The target was UPF0292 protein AF_0905 from Archaeoglobus fulgidus.

Target sequence: MEDYKPFFEAIDELKEKSENGWVVVVEGKKDVRSLRAIGVSGEIVVFTGYASTADTLKDRKVIILTDSDAKGMEIEKGLVEALKTYGKIPDVEIKRKIFSNVRKEISKVEEISAFYEKISGIEL

Starting nanobody, numbered sequentially along the chain: QLQLVESGGGLVQAGGSLRLSCTASGSTLEAGWFRQGPGKEREFVAYISSSGGITYYADSVKGRFTISRDNAKNTLYLQMNSLKSEDTAVYYCAANTYYDPYGNVWGKGTRVTVSS

The two are predicted to dock like this:
């Protein structure tokens, strides 16, 4: 039996943090469109480089939501390192919660909205 | 307002061990330890995710320090082994809260002095 409850709970947590002013960092514009489609309403920033992105985010609470693949994990690690110099403690766990039970089906943030529609039956 | 209180600091001989605790007045999310040595800028020491499943360490403490947490007690720990004189600092815990969009919440700090 497929249990997508953890996936939906993670999406709800993401949306709630976004509504409360947490900034979500993604890899590209397709990721932004995917997150908007599922109802993420707060600020989303596209990665432009480690130093530039960290400087933009130095006064904010941050969720790092890069793809669940080797490149996305490399970007996450580099952003965590860059944000440490500002005393920031980014959320890297929402990404893990989103992908952990669905990694065989999707690994990219841009895939989230279509997958959400598929498993929920809700047209976005 | 969430409050963080560090404890467990003190004077310790080089090569010794010390365990710091950080007790929160409520639930915390991502958390970590930072330190500020005499005449130095504050620096990162260790990070722990909300669940405790993901940790990161500064290179200077890796292999010697261990961060952990007990969420049932709202408490964060830093086990410090093989202490060196350069570990002398005020140690601060910091944590995110769910609803506050502004910076981390910080403790007042606990002083660690490593003597030779």
């Amino acid at each position: 039996m497929e249990d997508y409850k953890p996936f939906f709970e993670a999406i709800d947590e993401l949306k709630e943090k976004s509504e409360n002013g947490w900034v979500v960092v993604v890899e590209g514009k397709k990721d932004v469109r995917s997150l908007r489609a599922i109802g993420v309403s707060g600020e989303i920033v596209v990665f432009t480089g480690y130093a530039s992105t960290a400087d933009t985010l130095k006064d904010r609470k941050v969720i790092i939501l890069t793809d669940s693949d080797a490149k996305g994990m490399e970007i996450e690690k580099g952003l965590v390192e860059a944000l440490k110099t500002y005393g920031k403690i980014p959320d890297v766990e929402i990404k893990r919660k989103i992908f952990s039970n669905v990694r065989k089906e999707i690994s990219k943030v841009e895939e989230i909205s279509a997958f959400y529609e598929k498993i929920s039956g809700i047209e976005l | 307002q969430l409050q963080l209180v560090e404890s467990g600091g003190g004077l310790v001989q080089a090569g010794g061990s010390l365990r710091l605790s950080c007790t929160a007045s409520g639930s915390t999310l991502e958390a970590g330890w930072f330190r500020q040595g005499p005449g130095k800028e504050r620096e990162f020491v260790a990070y722990i995710s909300s669940s405790g499943g993901i940790t990161y360490y500064a290179d200077s403490v890796k292999g010697r320090f261990t961060i952990s947490r007990d969420n049932a007690k709202n408490t964060l720990y830093l086990q410090m082994n093989s202490l060196k004189s350069e570990d002398t600092a005020v140690y601060y815990c910091a944590a995110n809260t769910y609803y506050d969009p502004y910076g981390n919440v910080w403790g007042k700090g606990t002083r660690v002095t490593v003597s030779s």

All structures were predicted, and the changes in binding were computed from those structures rather than measured.

## Variant 1: T97→E

The binder substitution T97→E ranked lower than the starting design, which remained the parent. Both residues hydrogen-bonded to target K61 through the backbone, so glutamate added charge without adding a contact. Elsewhere, binder F34 lost its packing on target I89, and binder Y99 its packing on target N20.

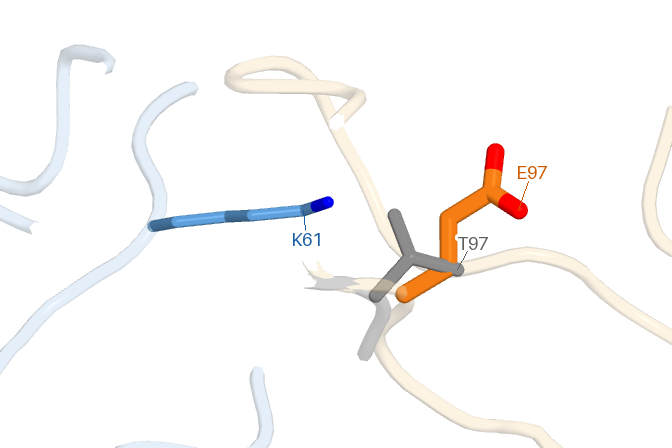
T97→E beside target K61, with the old side chain in gray, the new one in orange and target residues in blue. In every panel, a dashed line is a polar contact in that particular model; some don't hold up in repeat predictions, and the text doesn't count them.

## Variant 2: T28→I

T28→I ranked slightly higher and was carried forward. Neither residue made a consistent contact with the target, so the contacts did not explain this small gain.

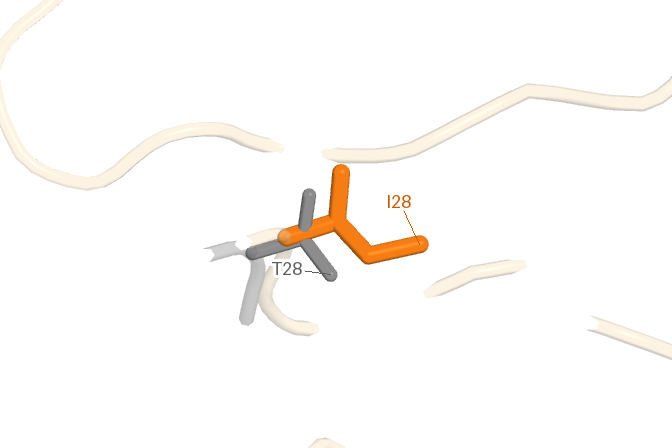
T28→I, with no target residue near enough to be drawn.

## Variant 3: S49→N

With S49→N, predicted binding was far weaker, and the parent was kept. Serine had packed against target E93, whereas the variant could not be placed reliably on the target. The larger amide may not have fitted, although no dependable contacts were available to confirm this.

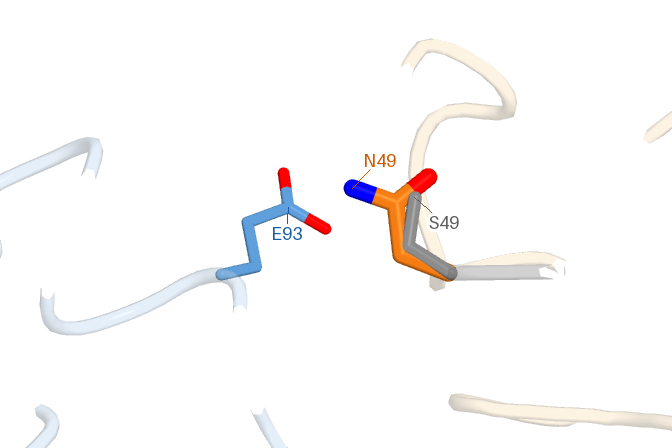
S49→N with target E93.

## Variant 4: Y98→L

Y98→L was predicted to strengthen binding and gave the new parent. Leucine kept the packing on target E16 and K17 and the backbone hydrogen bond to target W22, and it also reached target N20. Binder N96 gained packing on target I89, while binder Y47 lost packing on target P90. Binder positions 98 and 99 both lost their hydrogen bonds to target E16, suggesting that a compact nonpolar fit against this helix mattered more than those bonds.

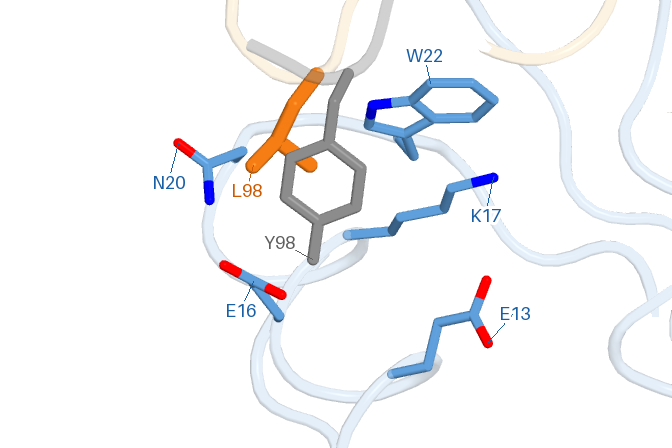
Y98→L among target E13, E16, K17, N20 and W22.

## Variant 5: L98→R

L98→R was far inferior by the score, so leucine stayed. Arginine formed a salt bridge with target E16 but gave up the packing on target K17 and N20 and the backbone hydrogen bond to target W22. Binder Y99 regained its bond to target E16, while binder Y47 and Y56 lost contacts. The new charge pair apparently could not replace leucine's fit.

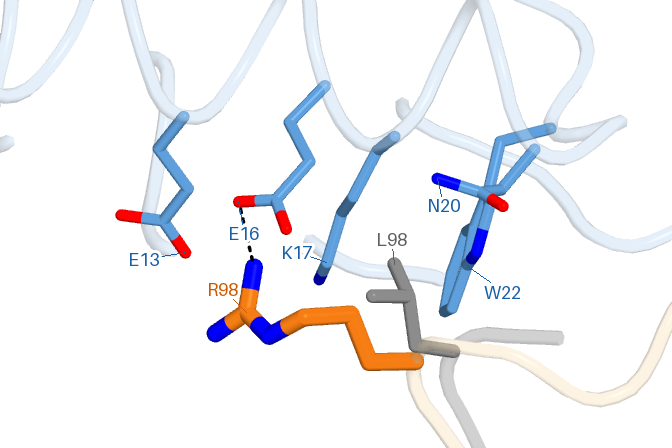
L98→R among target E13, E16, K17, N20 and W22.

## Variant 6: T97→G

T97→G ranked about level with the parent and was not adopted. The hydrogen bond to target K61 survived, as it needed only the backbone. Binder G103 gained a backbone hydrogen bond with target D59, and binder Y56 lost its bond to target E76. The threonine side chain seemed to contribute little.

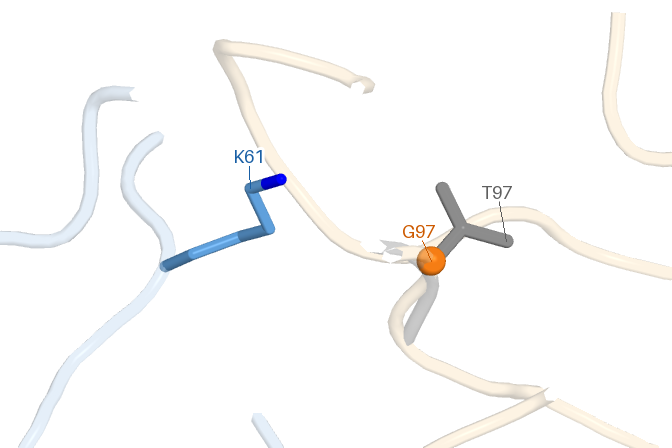
T97→G beside target K61.

## Variant 7: Y99→Q

Predicted binding was essentially unchanged by Y99→Q, and tyrosine was retained. The ring had rested on target N20, whereas glutamine only grazed target N20 and K61. New packing of binder Y47 on target P90 and a backbone hydrogen bond from binder Y102 to target K88 may have offset the loss.

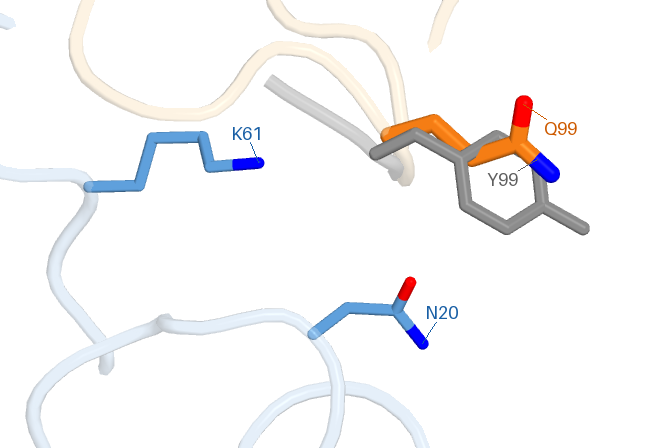
Y99→Q with target N20 and K61.

## Variant 8: A95→I

A95→I was comparable to the parent by the score and was set aside. Like alanine, isoleucine made only marginal contact with target I89, so the extra nonpolar bulk found little to pack against at the interface. Binder Y56 exchanged packing on target V80 for a hydrogen bond to target R96.

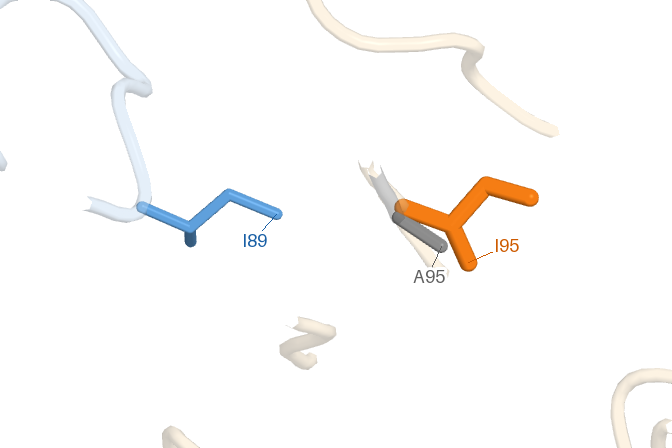
A95→I near target I89.

## Variant 9: E30→D

E30→D was predicted to weaken binding greatly, and the parent stood. Glutamate had formed a salt bridge with target K17 and packed on target W22, I89 and D91, despite sharing the charge of the last. Aspartate, one methylene shorter, kept only the D91 packing and lay close to both target D91 and E93. It probably suffered repulsion without the compensating salt bridge. Binder N96 and L98 also lost packing.

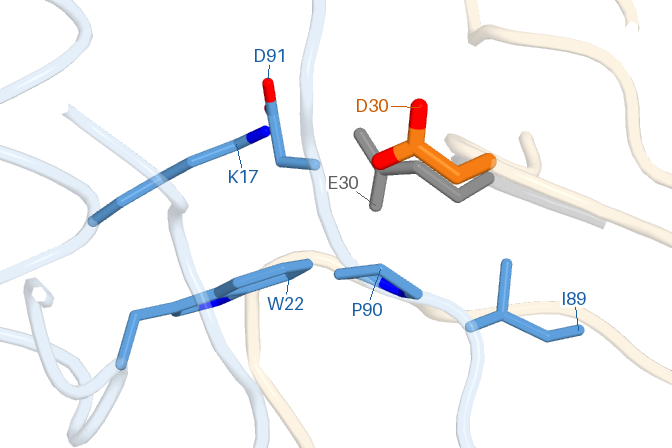
E30→D with target K17, W22, I89, P90 and D91.

## Variant 10: L29→V

L29→V ranked far lower and was discarded. Valine still lay against target W22, as leucine had, but binder L98 lost its packing on target N20. The shorter, β-branched side chain may have shifted the neighbouring loops, though the contacts did not fully explain so large a drop.

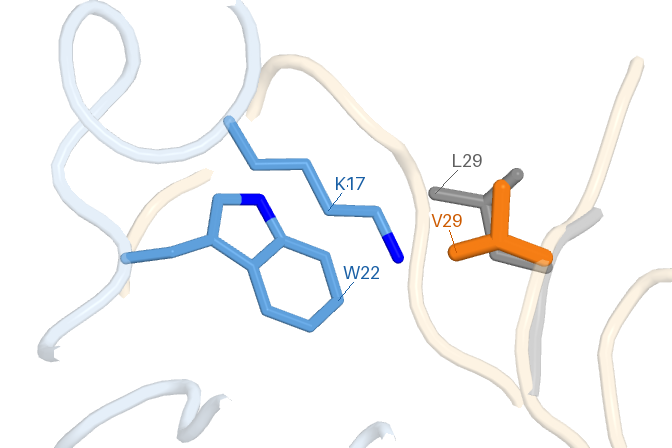
L29→V beside target K17 and W22.

## Variant 11: L29→F

L29→F was slightly superior by the score and became part of the parent. Phenylalanine kept the contact with target W22 and added packing on target K17, plausibly because its ring could span the indole and the lysine's aliphatic stem. Binder E30 switched from packing on target W22 to hydrogen-bonding with it. Lost contacts of binder Y56 with target E76 and binder L98 with target E16 may have limited the gain.

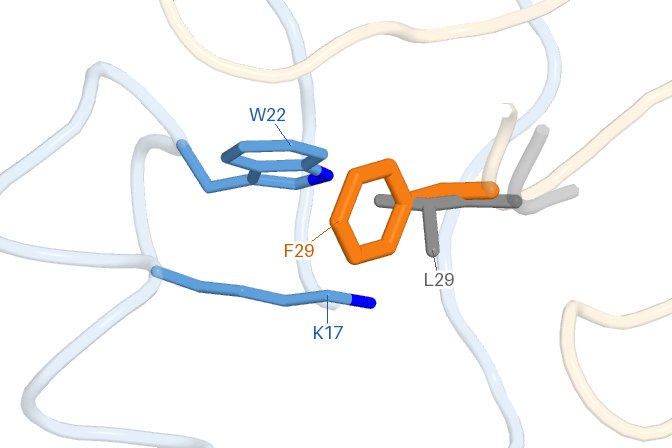
L29→F beside target K17 and W22.

## Variant 12: E30→D with F29

In the parent carrying F29, E30→D ranked far lower and was not kept. Aspartate hydrogen-bonded to the backbone of target D91 and V92 but lost the salt bridge to target K17 and the hydrogen bond to target W22. It again sat near the acidic target residues D91 and E93, and binder F29 lost its packing on target W22. New hydrogen bonds from binder S50, Y56 and T97 evidently did not compensate.

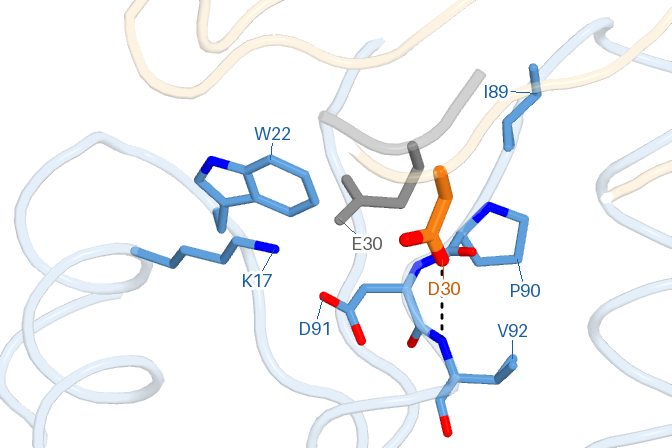
E30→D with target K17, W22, I89, P90, D91 and V92.

## Variant 13: S49→K

S49→K made predicted binding far weaker, so serine stayed. In this parent, serine both packed on target E93 and hydrogen-bonded to it. Lysine might have paired with that acid, but no reliable binding arrangement emerged. Together with S49→N, this suggested that the site had room only for a small side chain.

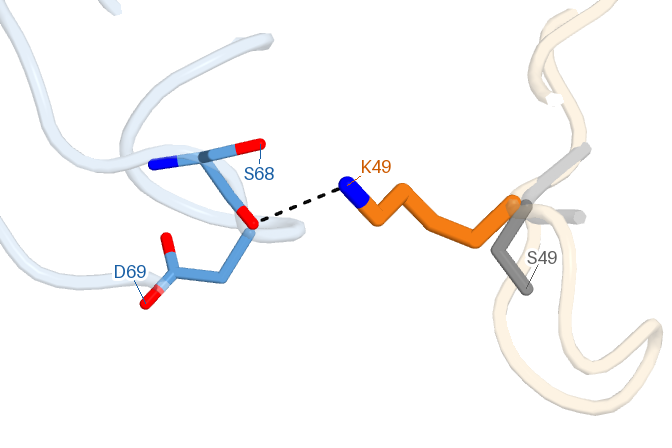
S49→K near target S68 and D69, with the parent superposed on the variant's pose.

## Variant 14: E30→S

By the score, E30→S was far inferior, and glutamate was retained. Serine hydrogen-bonded to the backbone of target I89 but lost the links to target K17 and W22, while hydrogen bonds elsewhere rearranged. Removing the like charge beside target D91 was not enough, implying that glutamate's reach and salt bridge outweighed that repulsion.

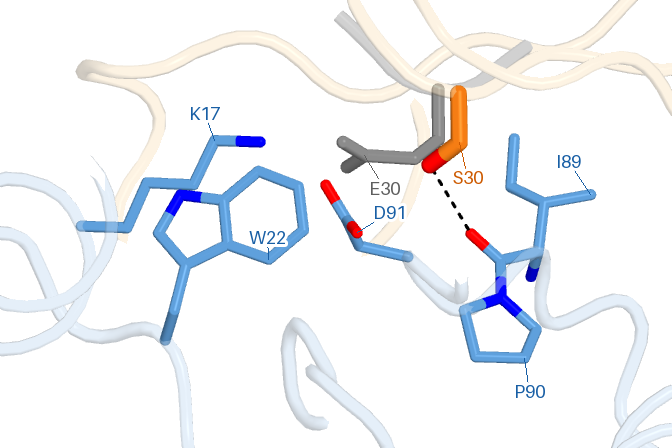
E30→S with target K17, W22, I89, P90 and D91.

## Variant 15: T97→W

T97→W left the ranking about the same and was not carried forward. Tryptophan kept the backbone hydrogen bond to target K61 and added no contact of its own. Binder S50, Y56 and Y102 gained hydrogen bonds without a clear benefit. Since both glycine and tryptophan were tolerated here, the penalty for glutamate probably reflected charge rather than size.

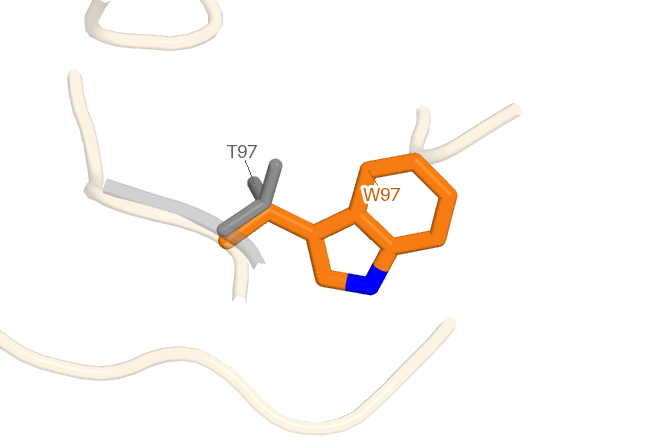
T97→W, with no target residue close enough to be shown.

## What the predictions favored

The best design combined T28→I, Y98→L and L29→F. It ranked far higher than the starting nanobody, and its interface was predicted with confidence.

Final sequence: QLQLVESGGGLVQAGGSLRLSCTASGSIFEAGWFRQGPGKEREFVAYISSSGGITYYADSVKGRFTISRDNAKNTLYLQMNSLKSEDTAVYYCAANTLYDPYGNVWGKGTRVTVSS

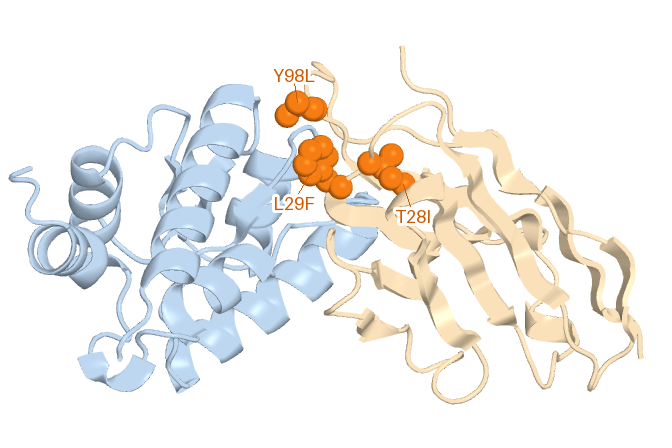
The final complex, with the target in pale blue, the binder in pale orange and the substituted side chains as orange spheres.

The predictions favored nonpolar side chains around target K17, N20 and W22: a large one at binder position 29, with phenylalanine slightly ahead of leucine, and leucine at 98. They favored glutamate at 30, long enough to reach target K17, and a small serine at 49 against target E93. Binder F34, Y47, N96, N104 and W106 covered the target loop from G87 to V92, although these positions were never varied.

Binder positions 95 and 99 tolerated the substitutions tried, position 97 acted through its backbone, and isoleucine at 28 helped slightly without a steady contact. The changes to avoid, by these predictions, were shorter side chains at 29 or 30, larger ones at 49, arginine at 98 and glutamate at 97.